Researcher: The target is a bacterial class I SAM-dependent methyltransferase.

Target sequence: MQEVIVDLERAKFFDELSGRWDNNGPSPEADVVLTFLRKLNIDSNKNVLDVGTGTGMLVPHIFSFHPARLIAMDLSACMLGKFREKHSSRFSAKLEILQGDVHSLNLPDATVDIAICNGVYPHFYDKLLALSQLRRVLKKGGILAVNHFAGREFVNSIHGSSSHDLIRRDLLDPAMMVSETIAGCGFHVQEWRDDATEYYLIAEKI

Starting nanobody: EVQLVESGGGLVQAGGSLRLSCVASGISFNLLVAAWYRQPPGNERDWVATIPLDGTNPADSVKGRFTVSRDNAKNTLYLQMNSLEPEDTATYYCWDYFRRIWGQGTLVTVSS

A model of the two together, with the target as the first chain:
Amino acid sequence: MQEVIVDLERAKFFDELSGRWDNNGPSPEADVVLTFLRKLNIDSNKNVLDVGTGTGMLVPHIFSFHPARLIAMDLSACMLGKFREKHSSRFSAKLEILQGDVHSLNLPDATVDIAICNGVYPHFYDKLLALSQLRRVLKKGGILAVNHFAGREFVNSIHGSSSHDLIRRDLLDPAMMVSETIAGCGFHVQEWRDDATEYYLIAEKI
Amino acid sequence: EVQLVESGGGLVQAGGSLRLSCVASGISFNLLVAAWYRQPPGNERDWVATIPLDGTNPADSVKGRFTVSRDNAKNTLYLQMNSLEPEDTATYYCWDYFRRIWGQGTLVTVSS
Repeated sequence: MQEVIVDLERAKFFDELSGRWDNNGPSPEADVVLTFLRKLNIDSNKNVLDVGTGTGMLVPHIFSFHPARLIAMDLSACMLGKFREKHSSRFSAKLEILQGDVHSLNLPDATVDIAICNGVYPHFYDKLLALSQLRRVLKKGGILAVNHFAGREFVNSIHGSSSHDLIRRDLLDPAMMVSETIAGCGFHVQEWRDDATEYYLIAEKI
Repeated sequence: EVQLVESGGGLVQAGGSLRLSCVASGISFNLLVAAWYRQPPGNERDWVATIPLDGTNPADSVKGRFTVSRDNAKNTLYLQMNSLEPEDTATYYCWDYFRRIWGQGTLVTVSS
């Protein structure tokens, strides 16, 4: 099945970055990741979508909660190549790998219980379109999470130093503003944090 | 075990300069993405500057006055602070992005 990639420029950028992605240092400590994931109530009845999975940093942690299914999606074919190298032999038939664009998801309506946007939200070039697609694939009462494992100003400093013009403009807005945008797209925002070291939002599809 | 230890704080007159150091142990420094933060008395921590692997990005409020650098041979990050103002009074912390660890901080007091 051939996927539609709408944002070809960012796909190219992340393809080029993929060779160096894991060389930027180790992932956050497991406790940090698990503390966040516990907020999402992942269990054996949940289908989980990992949007912008990259090389799959969240994957082993998500599977420690024993979900029914994990769909790991990224815009970059090269990132997913490295993802497959790291994870395909280690995880069950419950892992599905999807190259795709959040602005045009090739997934059926109401098939996902939890959608996680970790380290990816500012890269959505059309946030309303991306949120509408995420809402479409989420079940009623399903959870949307946006997270970065870092504070907004730090994330924006990394993006602002990029040599690529589009990435320099991929900045996080204050979480209060993002919460209003998410709520306007048919979600109830349950919780958000925007401080020196944390940035996340957790919302439920109405 | 990874540890970050800041030093170089102290009392300085307005208009003066200080250089802060953050020594990292238990980590390959070439892989460290780090930042300087500060916490003014009675306030929340504020981002000051970021030290990515191959660049720097200081906060707008300190642009032109503070410079960040690293010495990989010594596993040390630096914050050079010039033209200090009383509003720069704070405890200064270094922070490792990937491991989410903080140093213990070093106090800078700028008198008028």

Modeller: All structures and binding outcomes here are computational predictions, and none has been measured.

Researcher: Numbering each chain sequentially, what does Asn57Phe/Tyr97Ser do to the nanobody? Asn57 in CDR2 hydrogen-bonds to the backbone of the target's Ser157, and Tyr97 in CDR3 rests against its Ala150 and Phe154.

Modeller: The pair is disfavored by the calculation, and no reliable complex emerges. Phenylalanine cannot make that side-chain hydrogen bond and serine offers little packing surface, so either swap could be responsible.

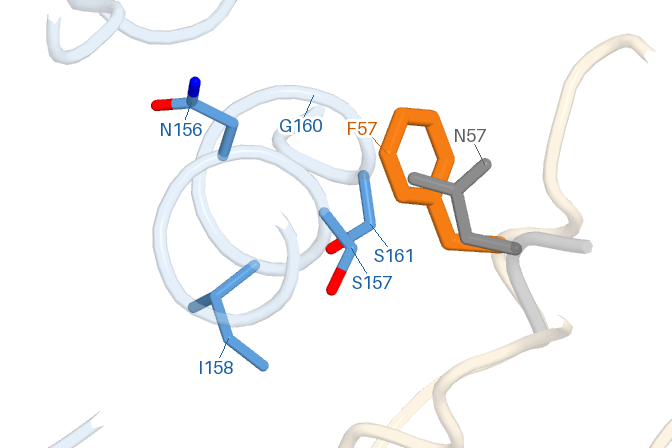
Asn57Phe near the target's Ser157 and Ile158, with the old side chain gray, the new one orange and target residues blue. Dashes in these pictures mark polar contacts in a single prediction; the discussion ignores those that don't recur across predictions.

Researcher: What about Trp95Ile? This CDR3 tryptophan lies against the target's Phe154 and Thr197.

Modeller: The calculation strongly disfavors it, leaving the binding position uncertain. Isoleucine is still hydrophobic, but probably cannot cover the same surface as a broad, flat indole ring.

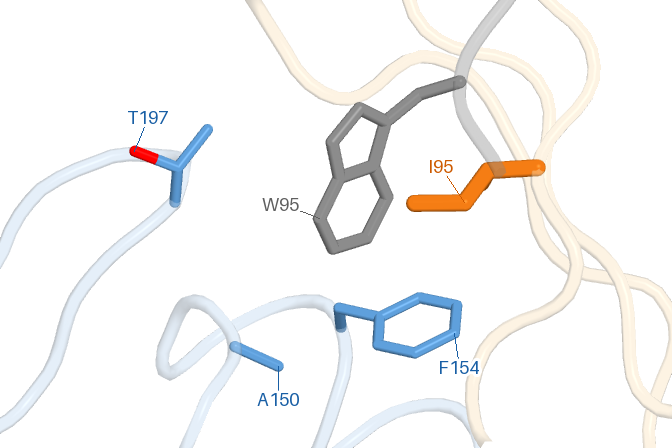
Trp95Ile with the target's Ala150, Phe154 and Thr197.

Researcher: And Leu53Tyr/Trp95Phe? Leu53 in CDR2 touches the target's Asn24, while Trp95 meets its Phe154 and Thr197.

Modeller: This design is also strongly disfavored and has no dependable pose. Shrinking Trp95 is a plausible cause, given the isoleucine result, but Tyr53 could contribute.

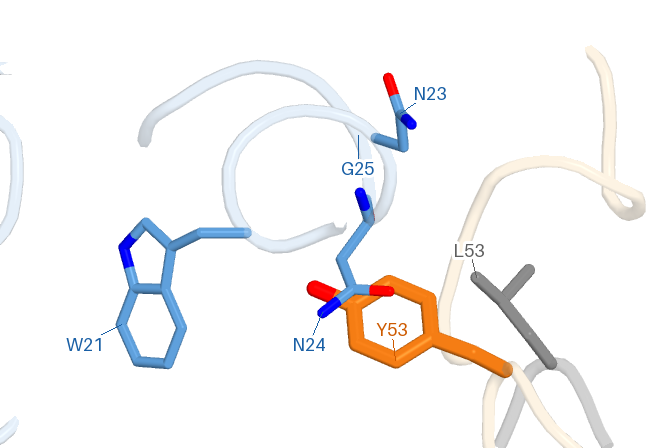
Leu53Tyr laid onto the earlier design's pose, near the target's Trp21, Asn23, Asn24 and Gly25.

Researcher: How does Pro52Thr fare? That CDR2 proline only grazes the target's Ile158.

Modeller: It is favored by the calculation and becomes the baseline. Thr52 hydrogen-bonds to the target's Ser161, which proline's side chain cannot do. That bond seems to outweigh the contacts lost by Leu53, Trp95 and Tyr97 with the target's Asn24, Thr197 and Ala150, respectively.

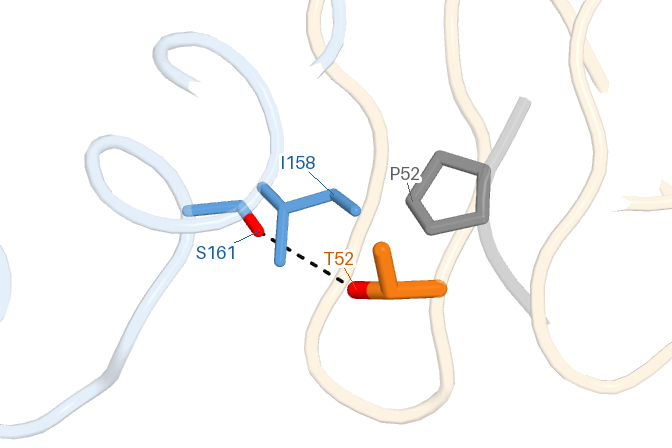
Pro52Thr with the target's Ile158 and Ser161.

Researcher: On that baseline, what about Phe29Tyr/Tyr97His? Phe29 in CDR1 sits against the target's Gly25 and Pro26, and Tyr97 against its Phe154.

Modeller: The calculation disfavors this by a wide margin and cannot place the nanobody with confidence. Both swaps add polarity at packing contacts, which may be costly, though their effects cannot be separated.

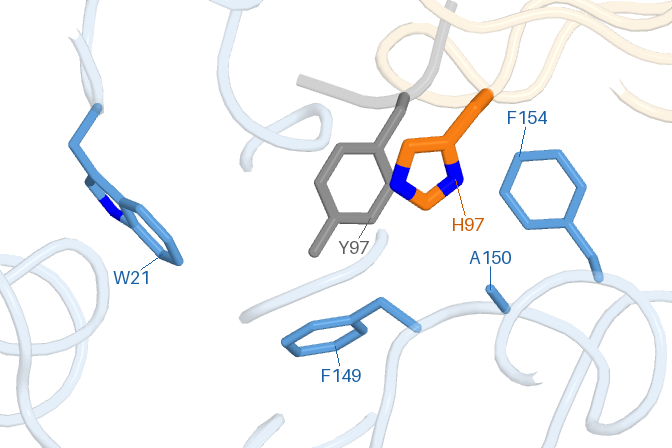
Tyr97His with the target's Trp21, Phe149, Ala150 and Phe154.

Researcher: Thr52 hydrogen-bonds to the target's Ser161. What happens with Thr52Asn?

Modeller: That is disfavored. Asn52 leans on the target's Ile158 without the Ser161 bond, and framework Trp47 loses contact with the target's Phe154. Polarity alone appears insufficient, and threonine's hydroxyl probably has the reach and angle the bond needs.

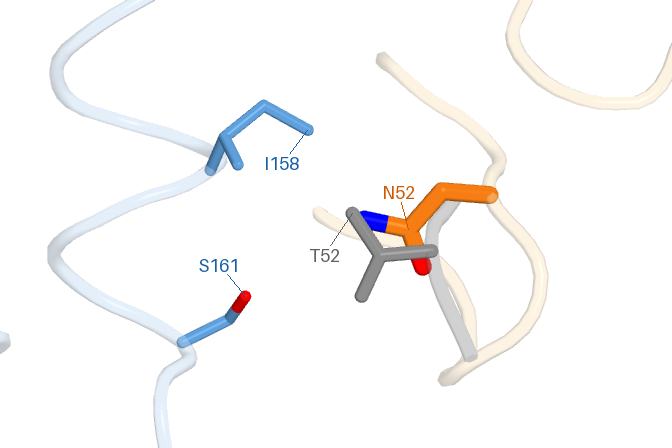
Thr52Asn with the target's Ile158 and Ser161.

Researcher: Asp54 in CDR2 forms a salt bridge with the target's Arg20. How does Asp54Ser compare?

Modeller: It is heavily disfavored by the calculation, with no trustworthy binding arrangement. Serine is small and polar but uncharged, so losing the attraction to arginine is the likely cost.

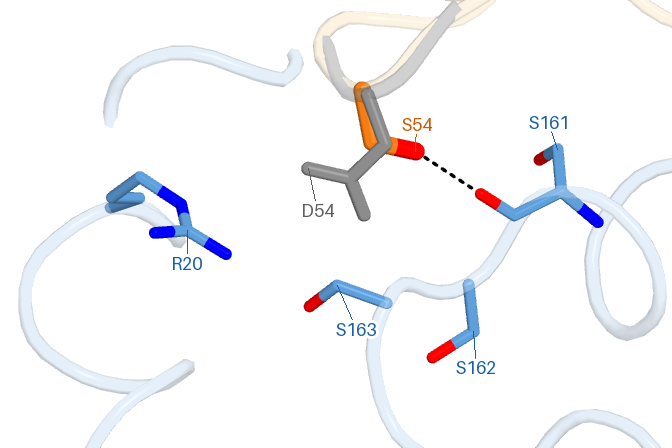
Asp54Ser with the target's Arg20, Ser161, Ser162 and Ser163.

Researcher: What about Arg99Met in CDR3? Arg99 touches the target's Pro26 and shares a backbone-to-backbone hydrogen bond with its Glu29.

Modeller: The calculation is essentially indifferent, so the baseline keeps arginine. Met99 retains both contacts. The hydrogen bond needs no particular side chain, and methionine can presumably pack much like arginine's hydrocarbon stem.

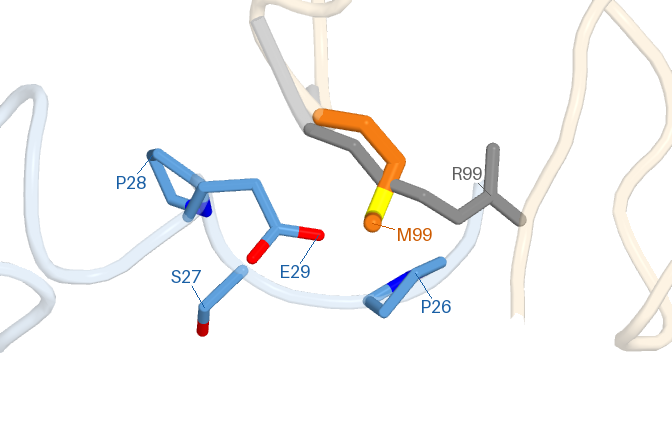
Arg99Met with the target's Pro26, Ser27, Pro28 and Glu29.

Researcher: And Asp54Tyr, at the aspartate paired with the target's Arg20?

Modeller: Tyrosine is strongly disfavored, and no convincing complex is predicted. With a small and a large neutral replacement both faring badly, the negative charge looks like the important feature.

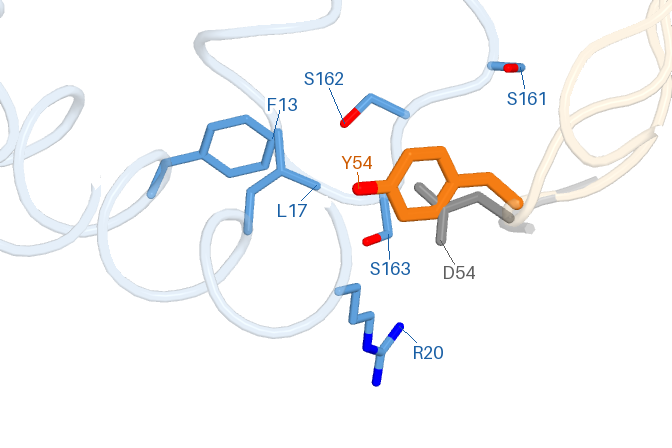
Asp54Tyr with the target's Phe13, Leu17, Arg20 and Ser161 to Ser163.

Researcher: Ile101 in CDR3 rests on the target's Glu29. What does Ile101Pro do?

Modeller: The calculation disfavors it. Pro101 makes no consistent target contact, and neighboring Arg100 loses both its packing and its hydrogen bond with the target's Phe149. Trp95 gains contact with the target's Ala150, apparently too little to compensate. Proline's constrained backbone may reshape the loop.

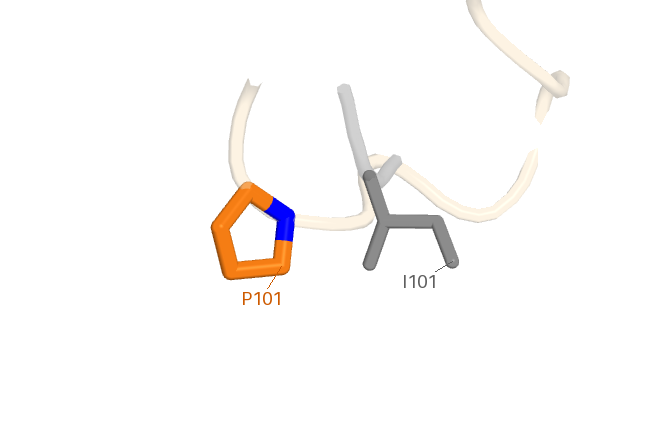
Ile101Pro with the old binder laid onto the new pose and no target residue close enough to be drawn.

Researcher: How about Leu53Trp/Arg100His? Leu53 now touches the target's Arg20. Arg100 lies against its Pro28, Val32 and Phe149, and hydrogen-bonds to the backbones of its His148 and Phe149.

Modeller: Together they are favored by the calculation, and both join Thr52 in the baseline. Trp53 spans the target's Leu17 and Arg20, while His100 keeps only the Pro28 and Phe149 packing and the Phe149 bond. Tyr97 gains contacts with the target's Pro26 and Ile158, Phe98 gains a backbone bond with its Ser27, and Arg99 leaves its Pro26. The larger ring at 53 may cover the helix better, but neither swap can be credited alone.

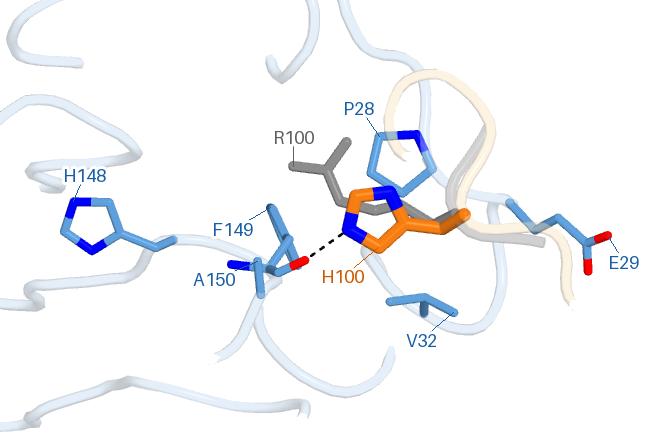
Arg100His with the target's Pro28, Glu29, Val32, His148, Phe149 and Ala150.

Researcher: Phe98 in CDR3 has that Ser27 bond and lies against the target's Gly25 and Pro26. What about Phe98Pro?

Modeller: It is neither favored nor disfavored to any clear degree, and Phe98 stays. Pro98 touches the target's Asn24 instead and preserves the backbone bond, suggesting that the aromatic ring is dispensable here.

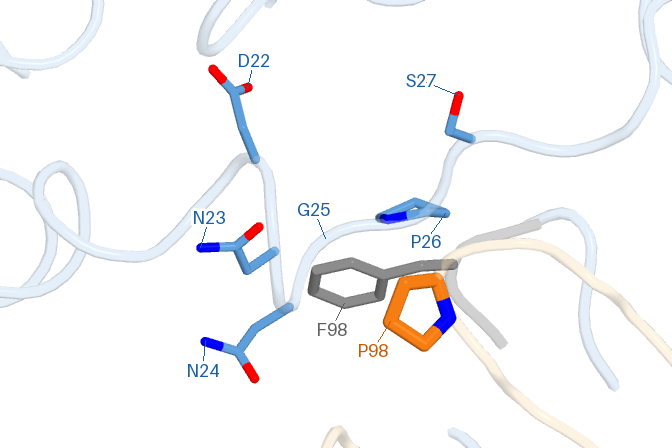
Phe98Pro with the target's stretch from Asp22 to Ser27.

Researcher: And Ala35Ser? This CDR1 alanine sits against the target's Phe154.

Modeller: The calculation sharply disfavors it. Ser35 only brushes Phe154, Trp47 loses that ring, and Val33 and Trp53 lose the target's Ile158 and Leu17, respectively. Tyr37, Trp53 and Trp95 pick up contacts with the target's Ala196, Asn24 and Thr197, in that order. A hydroxyl in this nonpolar spot probably unsettles the fit around Phe154.

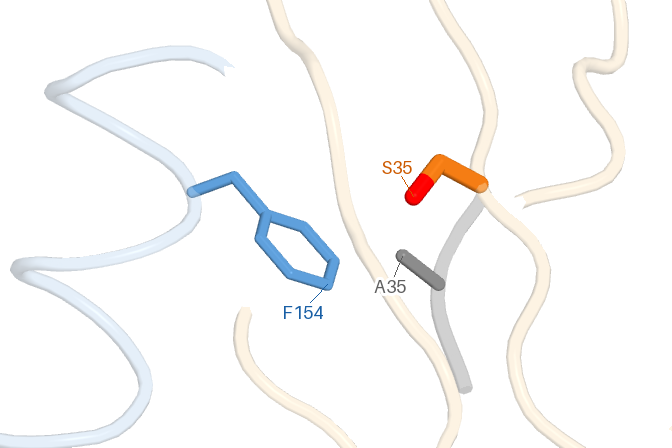
Ala35Ser with the target's Phe154.

Researcher: Nearby in CDR1, Val33 contacts the target's Phe154 and Ile158. How does Val33Ala fare?

Modeller: It is disfavored by the calculation. Ala33 scarcely reaches Phe154 and misses Ile158, while Tyr97 also loses Ile158 and Trp53 loses the target's Leu17. Removing two methyl groups likely leaves a gap in the hydrophobic packing.

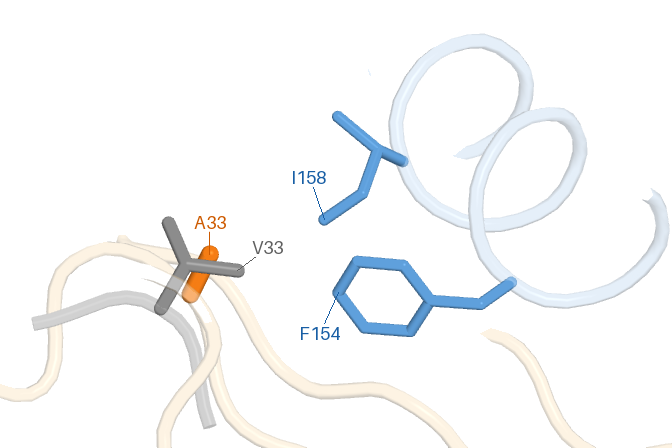
Val33Ala with the target's Phe154 and Ile158.

Researcher: What about Leu32Asp? This CDR1 leucine has no lasting contact with the target.

Modeller: The calculation favors it, making it the baseline. Asp32 just grazes the target's Asn24, and Phe29 gains contact with its Gly25. Tyr97 loses the target's Pro26 and Ile158, and Phe98 also leaves Pro26. These contacts do not clearly explain the improvement.

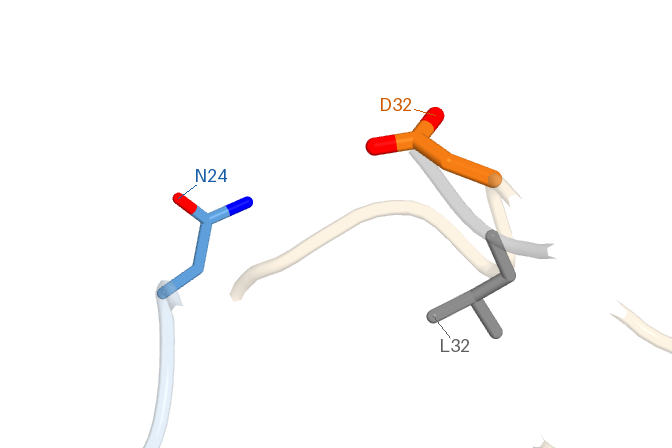
Leu32Asp with the target's Asn24.

Researcher: Which design is best overall?

Modeller: The one carrying Leu32Asp/Pro52Thr/Leu53Trp/Arg100His. It is strongly favored over the start, and its interface is predicted with confidence.

Final nanobody: EVQLVESGGGLVQAGGSLRLSCVASGISFNLDVAAWYRQPPGNERDWVATITWDGTNPADSVKGRFTVSRDNAKNTLYLQMNSLEPEDTATYYCWDYFRHIWGQGTLVTVSS

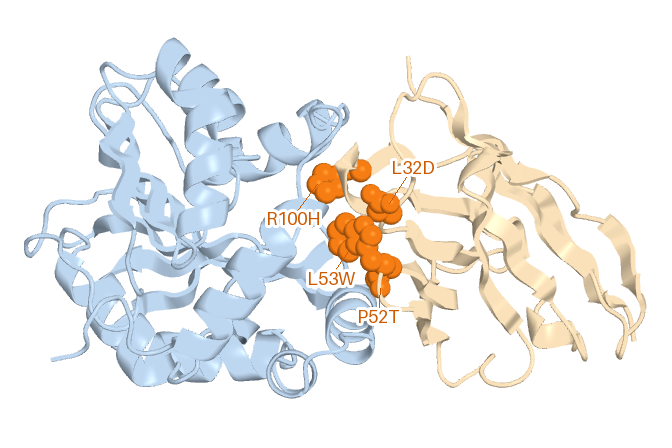
The whole final complex, with the target pale blue, the binder pale orange and side chains that differ from the start as orange spheres.

Researcher: So what does this target want from a binder?

Modeller: The predictions favor close, nonpolar packing around the target's Phe154 and Ile158. On the binder, that means a small alanine at 35, valine's bulk at 33 and a broad tryptophan at 95, supported by Trp47 and Tyr97. They also favor specific polar partners: Asp54 for the target's Arg20 and Thr52 for its Ser161, alongside the bonds from Thr50 and Asn57 to its Ser157.

Trp53 against the target's Leu17, Arg20 and Trp21 and His100 against its Phe149 are favored as a pair, and Asp32 is favored for unclear reasons. Binder positions 98 and 99, which make backbone hydrogen bonds, each tolerate a different side chain. The predictions argue against neutralizing 54, adding a hydroxyl at 35, shrinking 33 or 95, and placing asparagine at 52 or proline at 101.